# Nanobody replacements against a Bacilli short-chain dehydrogenase

## The starting design

The starting design is a nanobody that sits on a largely helical face of its target, a short-chain dehydrogenase from Bacilli; the sequence used may be a single domain of that protein. Every structure here is modelled, and every statement about binding is a computed prediction, not a laboratory measurement. Residues are numbered sequentially along each chain.

Target sequence: MMACVHDFGIIDDFTSQKNYEDYTPEKYHCISVDDDIISSLNQNLSIMKTYFHTVKNQKYGLAYCGITIIPPESLAIFYETVTSSKFFRKSDELNELASKIVQAAAEQKYMIHYGV

Starting nanobody sequence: QVQLVESGGGLVQAGGSLRLACIASGRIDSSWFMAWFRQAPGKEREFVAAIMGSDDDAYYGESVKGRFTISRDNAKNTVYLQMNRLKPEDTAVYFCAAKDFKELSSSTGSSKNFWGQGTQVTVSS

Here is the predicted structure of the unmutated complex.
């Protein structure tokens, strides 16, 4: 089923002046997570500070059909939400996502998310 | 406030194994992650593995998954990297890193990992 996935990657060359609007998941080494899994996290993600497309557009949670920029200060909440999911121990996708979050946190980098 | 000292590097034949250790001095608890990175000459630093949480959840870079194992002995404040089936491409300086995950939510973006000085691993063919 090729239905709906979310892509998550790491921005190596982040700049606050850029409007992130191109669909380039390969550039950010994205992994994909099924929409059903991400939807199960939405309530807890609603308190996570993010930006849609540019750091001038502060939001909370993930854009369903757009681009989300996740700042380093939000990665602790993101990690806790992912690893507290009842699906975490059985989901290769959530384990890959947790790995990306830890990597981004260790490198103090922004993450990028592409919605469905 | 946290100092990290790596050991266990050296020269090994391809297909061989090495075990790296990283001893932390200072206060470390379950909210800290401990990680290994590596850097080969002329390349950017690469994430290798991390361990975090009271359940010791382990995370691996794609190039080492299935070959390397990270583990932790909290009584000794030590993290290990067991490296099996080593390849010449694994040749690098390996760095231990640590950070309190709670500081991410209070960071202004200038907070840094604590880093060790690195240990050389050379894999000959």
């Amino acid at each position: 089923m090729m239905a709906c996935v979310h892509d998550f990657g790491i921005i190596d060359d982040f700049t606050s002046q850029k409007n992130y609007e191109d669909y380039t998941p390969e550039k950010y080494h994205c992994i994909s997570v099924d929409d059903d899994i991400i939807s199960s996290l939405n309530q807890n993600l609603s308190i996570m500070k993010t930006y849609f497309h540019t750091v001038k557009n502060q939001k909370y949670g993930l854009a369903y059909c757009g681009i989300t920029i996740i700042p380093p200060e939000s990665l602790a909440i993101f990690y806790e939400t992912v690893t507290s999911s009842k699906f975490f121990r059985k989901s290769d996708e959530l384990n890959e996502l947790a790995s990306k979050i830890v990597q981004a946190a260790a490198e103090q980098k922004y993450m990028i998310h592409y919605g469905v | 406030q946290v100092q990290l000292v790596e050991s266990g590097g050296g020269l090994v034949q391809a297909g061989g194994s090495l075990r790296l250790a990283c001893i932390a001095s200072g206060r470390i608890d379950s909210s800290w992650f401990m990680a290994w990175f590596r850097q080969a000459p002329g390349k950017e630093r690469e994430f290798v593995a991390a361990i975090m949480g009271s359940d010791d959840d382990a995370y691996y870079g794609e190039s080492v998954k299935g070959r390397f194992t990270i583990s932790r002995d909290n009584a000794k404040n030590t993290v290990y990297l067991q490296m099996n089936r080593l390849k010449p491409e694994d040749t690098a300086v390996y760095f231990c890193a640590a950070k309190d995950f709670k500081e991410l939510s209070s960071s202004t973006g200038s907070s840094k990992n604590f880093w060790g000085q690195g240990t050389q691993v050379t894999v000959s063919s």

Aromatic and nonpolar side chains form the middle of the modelled interface. In the binder's CDR1, Phe33 lies against target Ala106, and framework residues Phe37 and Phe47 cover Ala106, Glu107 and Gln103. In CDR2, Met52 meets Tyr79, while Tyr59 hydrogen-bonds to Tyr79 and also lies over Ala98, Ser99 and Val102. Asp55 and Asp57, also in CDR2, form salt bridges with target Arg89. CDR3 brings Phe101 and Leu104 to Ala76 and Ala105, with Phe101 also reaching Tyr79. Nearby, the backbone of Ser111 hydrogen-bonds to Gln108, and the side chain of Asn113 to the backbone of Ala106.

Each candidate below is compared with the incumbent, the best design up to that point.

## p.Asp55Asn + p.Ser111Lys

This candidate, with one replacement in CDR2 and one in CDR3, shows essentially unchanged predicted binding, and the incumbent stays. Asp55 loses its salt bridge with target Arg89, and Asn55 finds no lasting partner. Lys111 keeps the hydrogen bond to Gln108, which comes from the binder's backbone and not from the side chain. The Asp55 salt bridge may therefore matter little, although the paired replacement could be masking a small loss.

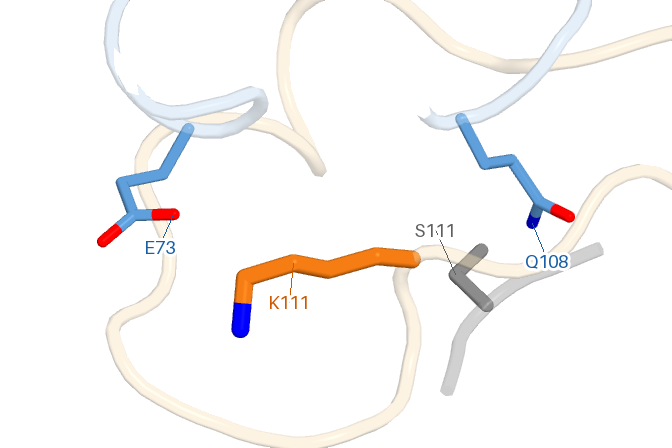
Close-up of p.Ser111Lys, with the old side chain in gray, the new one in orange and target residues Glu73 and Gln108 in blue. These views use one predicted model apiece and draw its polar contacts as dashes; a bond that most other predictions lack is treated as absent in the text.

## p.Asp57Val

Predicted binding is far weaker with this single CDR2 replacement, so the incumbent is kept. Asp57 forms a salt bridge with target Arg89. Valine has neither the charge nor the polarity to replace it, which probably contributes to the drop. The model does not place the variant dependably, so its new contacts cannot be read.

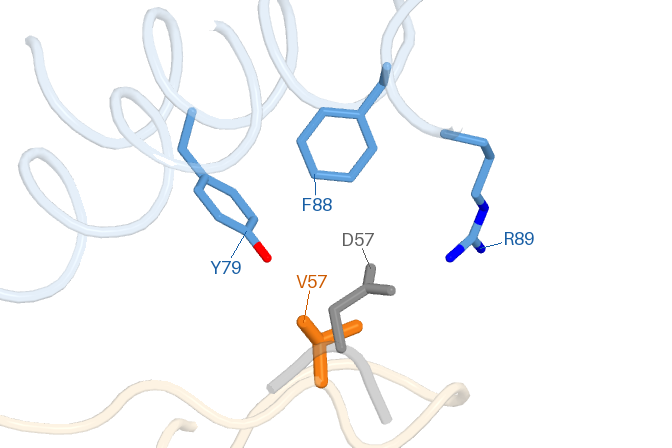
Close-up of p.Asp57Val, with target residues Tyr79, Phe88 and Arg89 drawn.

## p.Asp57Met + p.Phe101Val + p.Asn113Glu

The combination comes out far behind in the prediction, and the incumbent remains. Besides the Asp57 salt bridge, it alters two CDR3 contacts: Phe101 lies against target Ala76, Tyr79 and Ala105, and Asn113 bonds to the backbone of Ala106. Valine is much smaller than phenylalanine and would probably cover less of that nonpolar patch. With no reliable placement for the variant, the loss cannot be divided among the three replacements.

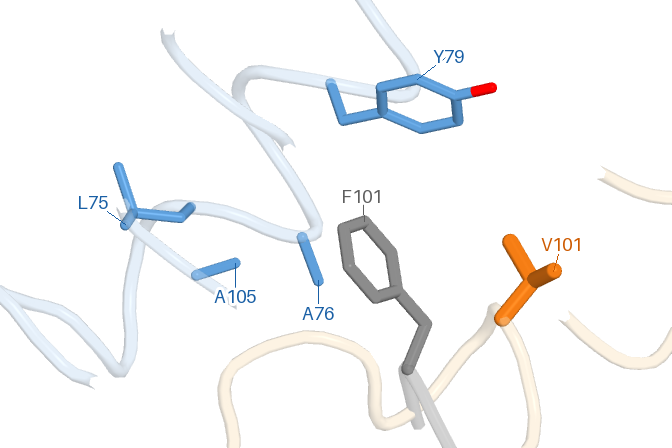
Close-up of p.Phe101Val, with target residues Leu75, Ala76, Tyr79 and Ala105 drawn.

## p.Asp57Asn

This replacement is computed to be favorable, and the candidate becomes the new incumbent. The salt bridge between Asp57 and target Arg89 disappears, and Asn57 makes only light contact with Tyr79, Thr83 and Phe88. Asp55 also leaves Arg89 and hydrogen-bonds to Tyr79 instead. Phe33 gains Ala105 and Met52 gains Val102, while Leu104 gives up Ala76. Asparagine is close to aspartate in size and still polar but carries no charge, which may suit this edge of the site.

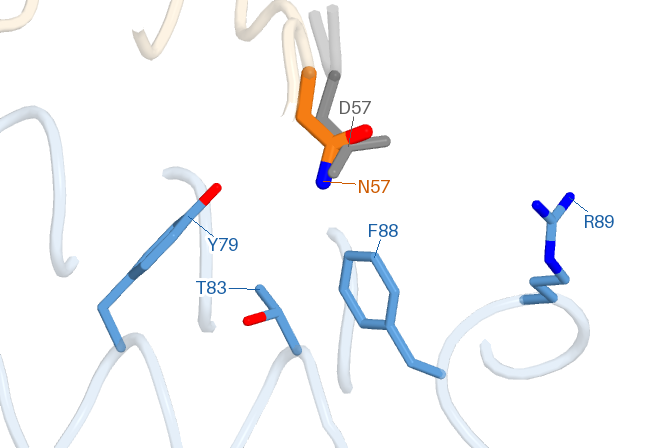
Close-up of p.Asp57Asn, with target residues Tyr79, Thr83, Phe88 and Arg89 drawn.

## p.Ser106Pro + p.Thr108Asp

Predicted affinity is far lower for this CDR3 pair, and the incumbent holds. In the incumbent, Ser106 makes a backbone hydrogen bond to target Glu73 and lies against Tyr110, while Thr108 only grazes Gln108. The variant has no trustworthy pose, so the contacts do not show which replacement is responsible. One possibility is that the new negative charge at position 108 is poorly tolerated.

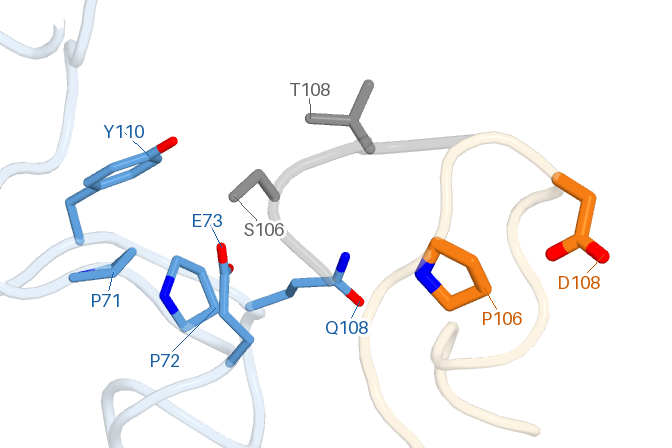
Close-up of p.Ser106Pro + p.Thr108Asp, with the variant laid onto the earlier design's pose and target residues Pro71, Pro72, Glu73, Gln108 and Tyr110 drawn.

## p.Lys112Arg

Predicted binding is weaker with this CDR3 replacement, which is not carried forward. Lys112 touches target Gln108 only lightly, and Arg112 makes no stable contact at all. Ser106 also loses its backbone hydrogen bond to Glu73. Both side chains are positively charged, so charge alone is an unlikely cause; arginine's greater bulk may play a part.

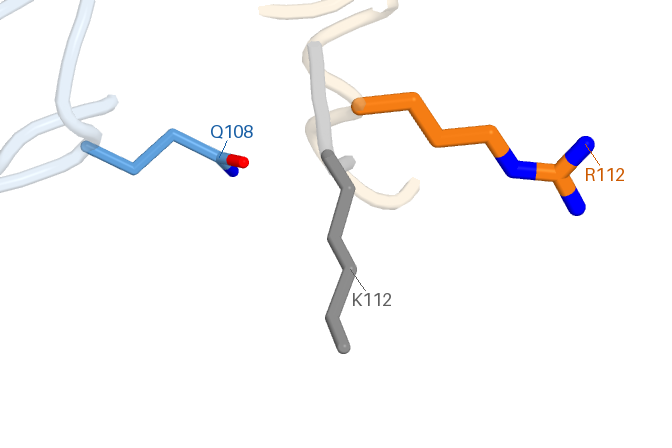
Close-up of p.Lys112Arg, with target residue Gln108 drawn.

## p.Phe33Trp + p.Ser106Asp + p.Asn113Asp

This candidate is computed to be strongly unfavorable, leaving the incumbent in place. Trp33 in CDR1 moves from target Ala105 and Ala106 to Val102. In CDR3, Asp106 loses both Glu73 and Tyr110, and Asp113 no longer bonds to the backbone of Ala106. Phe37, Met52 and Asp55 lose contacts as well. Placing an aspartate near Glu73 may cause repulsion between like charges, but the three replacements are not separated.

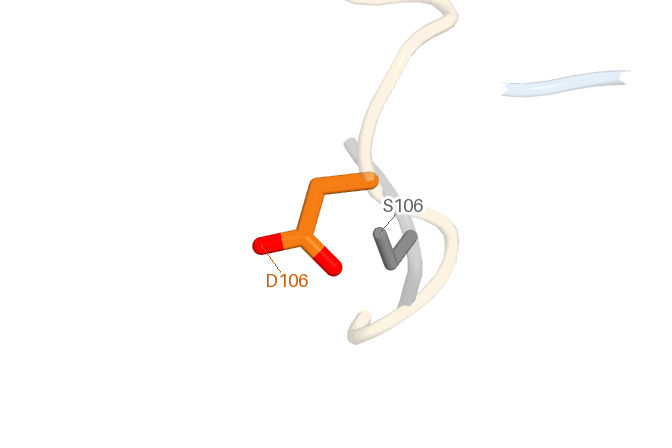
Close-up of p.Ser106Asp, with the old binder laid onto the new pose and no target residue close enough to be drawn.

## p.Ser105Thr

There is no meaningful change in predicted affinity, and the incumbent is retained. Ser105, in CDR3, makes a backbone hydrogen bond to target Gln108; Thr105 loses it and only brushes Glu73. Serine and threonine are both small and polar, which may be why the swap costs so little. That hydrogen bond does not appear to be decisive.

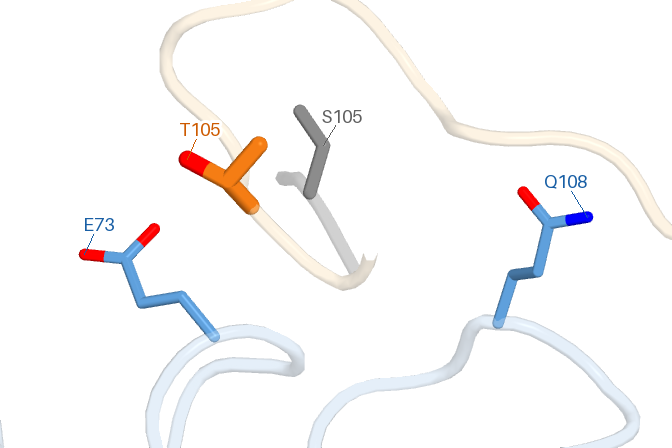
Close-up of p.Ser105Thr in the design carrying Asn57, with target residues Glu73 and Gln108 drawn.

## p.Asn57Phe

The candidate falls far behind in the prediction, and Asn57 stays in the incumbent. Phe57 does gain a contact, lying against target Phe88. Elsewhere, Phe33 loses Ala105, Met52 loses Val102, and Asp55 loses its hydrogen bond to Tyr79. The large aromatic ring probably disturbs its neighbors more than its own new contact repays.

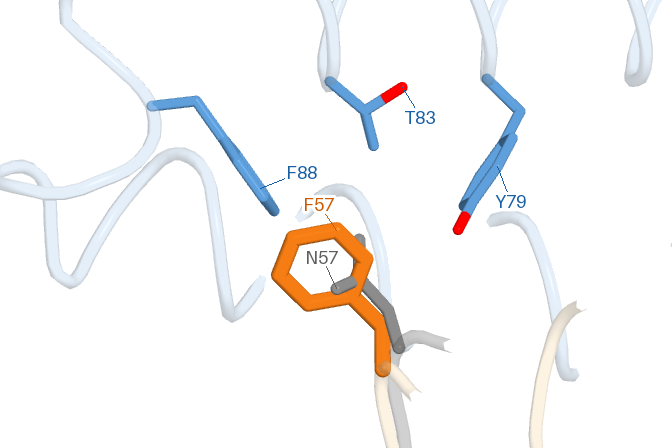
Close-up of p.Asn57Phe, with target residues Tyr79, Thr83 and Phe88 drawn.

## p.Met52Val + p.Lys112Ser

Predicted binding is far weaker for this pair, and the incumbent does not change. Val52 in CDR2 still meets target Tyr79 and Val102, and Ser112 in CDR3 still lightly touches Gln108. The losses lie nearby: Asp55 gives up its hydrogen bond to Tyr79, and Leu104 loses Pro72 and Ala105. Valine is smaller than methionine and may support these neighbors less well, though the pair leaves the cause open.

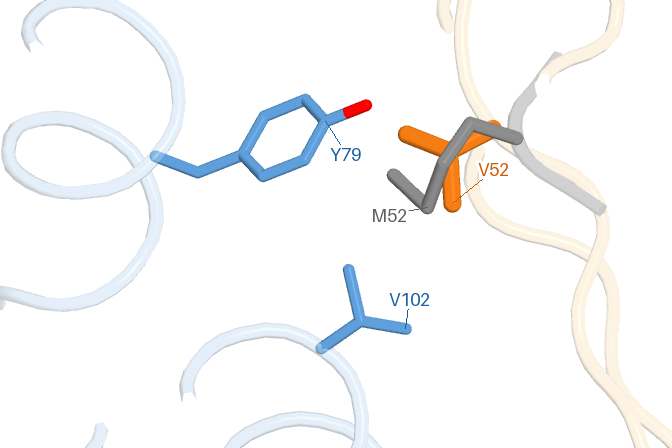
Close-up of p.Met52Val, with target residues Tyr79 and Val102 drawn.

## p.Leu104Pro + p.Ser105Gly

This CDR3 pair is computed to be highly unfavorable, and the incumbent survives. Pro104 loses target Pro72 and Ala105, and Gly105 loses the backbone hydrogen bond to Gln108. Met52 drops Val102, and Ser106 drops Glu73. Lys102 gains a salt bridge with Glu80, which evidently does not compensate. Proline's smaller side chain may fill the nonpolar contact less well than leucine, but the two replacements cannot be told apart.

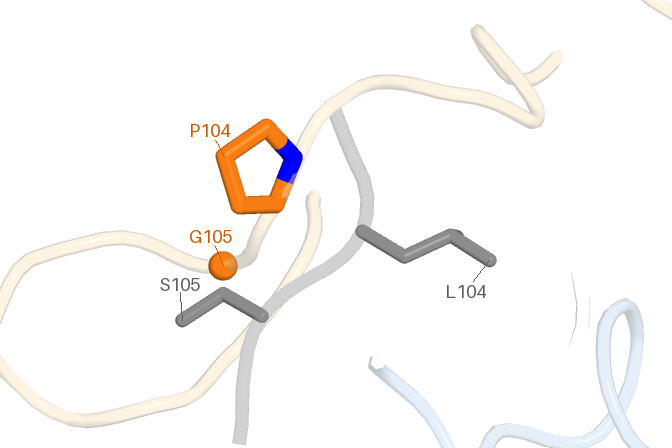
Close-up of p.Leu104Pro + p.Ser105Gly, with the old binder laid onto the new pose and no target residue close enough to be drawn.

## p.Lys99Ile + p.Lys112Ser

Predicted affinity is higher for this CDR3 pair, which becomes the incumbent. Lys99 trades a hydrogen bond to target Gln108 for Ile99's nonpolar contact with Ala106. Ser112 touches Gln108 as lightly as Lys112 did. Phe33 gains Val102, Phe101 gains Leu75, and Leu104 gains Gln108. An uncharged, nonpolar side chain plausibly suits the surface at Ala106 better than lysine, although the gain belongs to the pair.

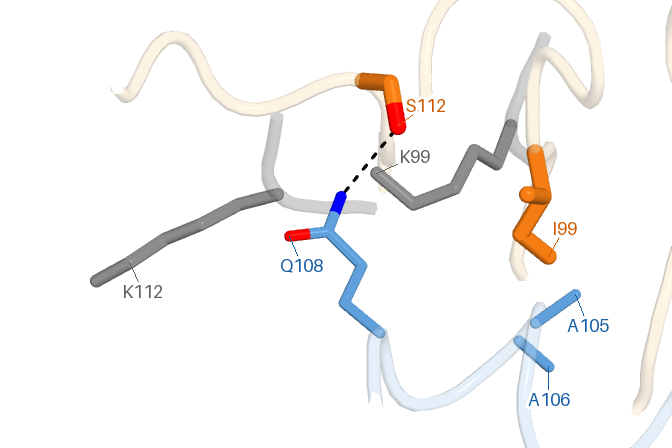
Close-up of p.Lys99Ile + p.Lys112Ser, with target residues Ala105, Ala106 and Gln108 drawn.

## p.Met52Ile

Predicted binding is weaker with this single CDR2 replacement, and Met52 is kept. Ile52 still lies against target Tyr79 but loses Val102, and Asp55 again loses its hydrogen bond to Tyr79. Isoleucine is nonpolar like methionine, so nonpolar character alone seems insufficient here; side-chain shape probably matters too.

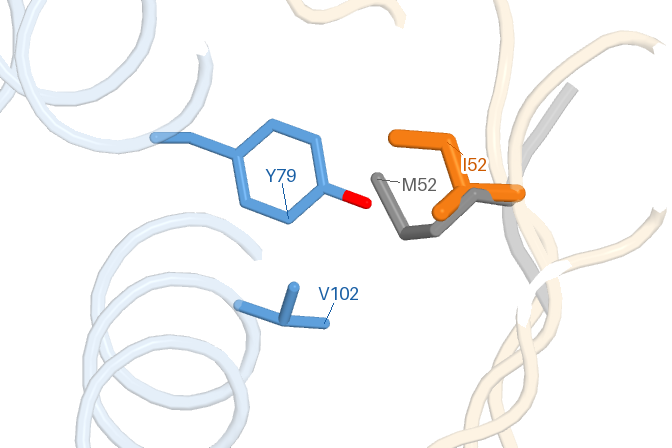
Close-up of p.Met52Ile, with target residues Tyr79 and Val102 drawn.

## p.Phe33Tyr + p.Leu104Thr + p.Ser112Asp

This candidate ranks far behind the incumbent in predicted binding and is dropped. In the incumbent, Phe33 covers target Val102, Ala105 and Ala106, while Leu104 covers Pro72, Ala105 and Gln108. Threonine is smaller and more polar than leucine, a likely handicap at this mostly nonpolar spot. The variant's pose is too uncertain to show what each replacement does.

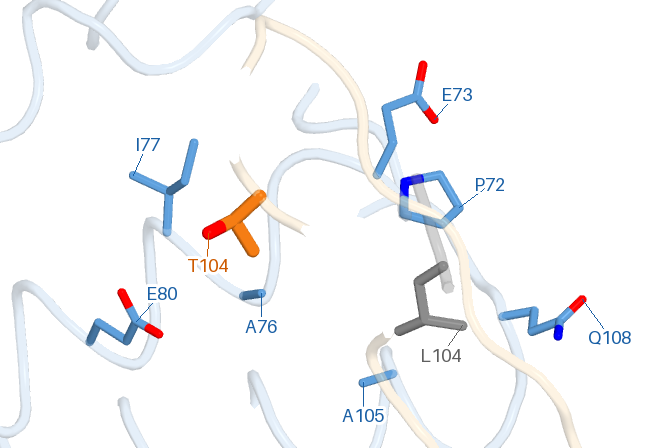
Close-up of p.Leu104Thr, with the variant laid onto the earlier design's pose and target residues Pro72, Glu73, Ala76, Ile77, Glu80, Ala105 and Gln108 drawn.

## p.Asp55Ile + p.Leu104Asp + p.Asn113Met

Predicted affinity is far lower, and the incumbent stands. Asp55 hydrogen-bonds to target Tyr79, Leu104 contacts Pro72, Ala105 and Gln108, and Asn113 rests lightly near Ala106 and Gln108. Asp104 would put a negative charge where leucine makes nonpolar contacts, a plausible source of trouble. No dependable pose is available to test that or to apportion the loss.

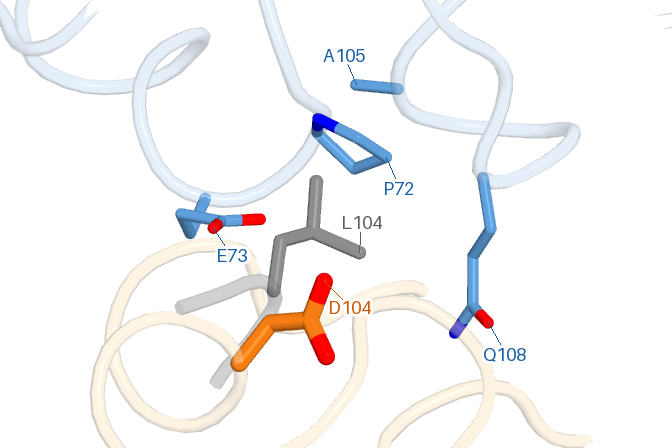
Close-up of p.Leu104Asp, with the variant laid onto the earlier design's pose and target residues Pro72, Glu73, Ala105 and Gln108 drawn.

## p.Tyr59Lys + p.Leu104Tyr

The pair is computed to be severely unfavorable, so neither replacement is adopted. Tyr59 in CDR2 hydrogen-bonds to target Tyr79 and covers Ala98, Ser99 and Val102. Lysine has no aromatic ring with which to cover that surface, which probably hurts. Position 104 changes at the same time, and the variant's placement is unreliable, so the shares remain unknown.

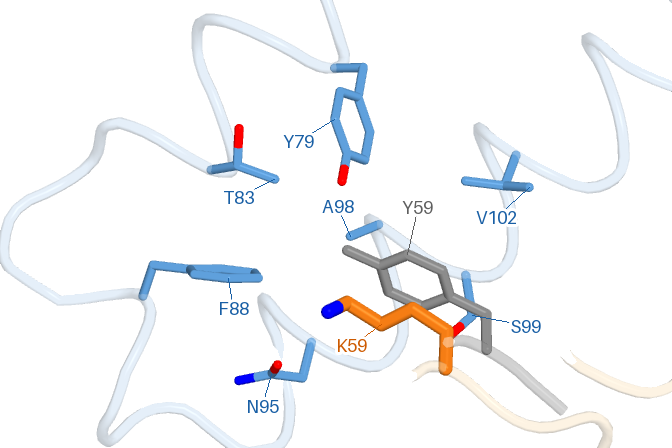
Close-up of p.Tyr59Lys, with target residues Tyr79, Thr83, Phe88, Asn95, Ala98, Ser99 and Val102 drawn.

## p.Ile28Leu + p.Trp32Tyr + p.Ser106Pro

Predicted binding is stronger, and this candidate becomes the incumbent. The CDR1 residues at positions 28 and 32 have no lasting target contact before or after. In CDR3, Ser106 also starts without one, whereas Pro106 lies against target Pro72 and Tyr110. Phe47 gains Ala106 and Glu107, while Phe33, Phe37 and Leu104 each lose one contact. Proline's nonpolar side chain may suit this corner, but the combination does not isolate its effect. The same replacement fared badly alongside p.Thr108Asp, in an earlier incumbent.

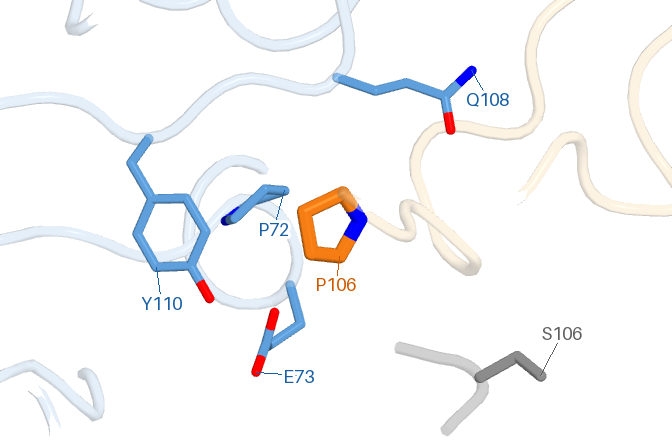
Close-up of p.Ser106Pro, with the old binder laid onto the new pose and target residues Pro72, Glu73, Gln108 and Tyr110 drawn.

## p.Ser105Thr, in the design carrying Pro106

Predicted affinity is practically level with the incumbent's, which is left as it is. Ser105 only grazes target Gln108, and Thr105 touches Pro72 and Gln108 just as lightly. So small a change between two polar side chains at a weak contact gives little reason to expect a difference.

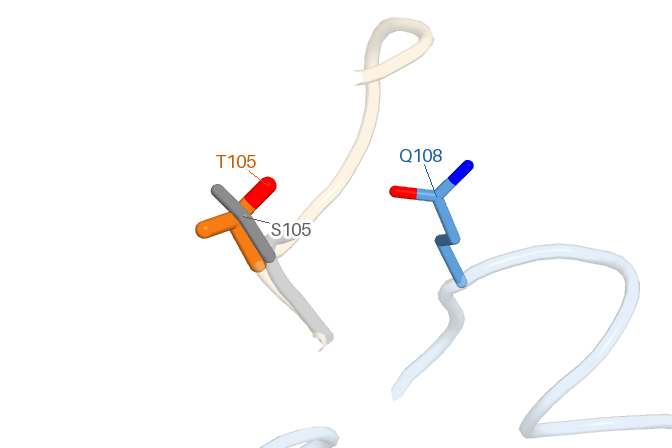
Close-up of p.Ser105Thr in the design carrying Pro106, with target residue Gln108 drawn.

## The final design

The best design overall is the incumbent carrying p.Ile28Leu, p.Trp32Tyr, p.Asp57Asn, p.Lys99Ile, p.Ser106Pro and p.Lys112Ser. Its predicted binding is far stronger than that of the starting design, and its modelled interface is confident.

Final nanobody sequence: QVQLVESGGGLVQAGGSLRLACIASGRLDSSYFMAWFRQAPGKEREFVAAIMGSDDNAYYGESVKGRFTISRDNAKNTVYLQMNRLKPEDTAVYFCAAIDFKELSPSTGSSSNFWGQGTQVTVSS

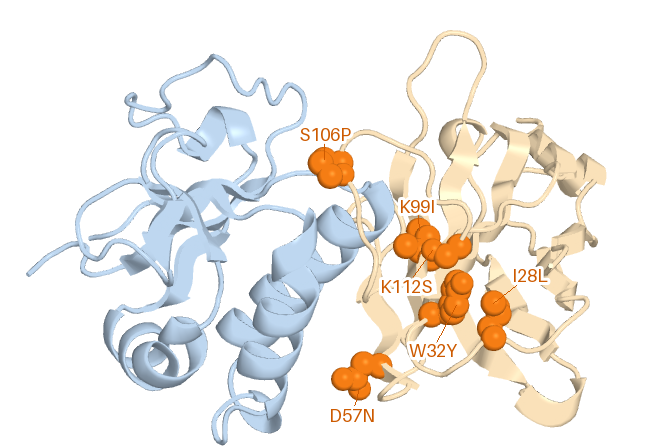
The whole final complex, with the target in pale blue, the binder in pale orange and the side chains that differ from the start shown as orange spheres.

## What this target wants from a binder

The predictions favor a broad nonpolar and aromatic surface against the target's helices. Phe33, Phe37 and Phe47 cover the area around Ala105, Ala106 and Glu107, with Phe47 also on Gln103. Phe101 fits among Leu75, Ala76, Tyr79 and Ala105, and Tyr59 combines a hydrogen bond to Tyr79 with cover over Ala98, Ser99 and Val102. Replacements at 33, 59 and 101 all accompany large predicted losses, but always in combinations, so keeping these aromatics is a cautious choice and not a proven need.

Position 52 favors methionine: isoleucine alone is predicted to be worse, and valine does badly in a pair. Leucine is the safest choice at 104, since proline, threonine, aspartate and tyrosine all appear in much weaker candidates, though never alone. Position 57 gives the clearest lesson. Small, polar, uncharged asparagine is favored over aspartate, while valine and phenylalanine are each strongly disfavored as single replacements.

Nonpolar side chains at 99, near Ala106, and at 106, near Pro72 and Tyr110, belong to favorable combinations. Position 105 tolerates serine or threonine. At 112, arginine is disfavored, while serine is acceptable at least alongside Ile99. Asn113 is best left alone, because every candidate that changes it falls far behind, though always with other replacements. The predictions also advise against relying on salt bridges to Arg89, which the improved designs do without, and against adding negative charge in CDR3, which appears only in much weaker combinations.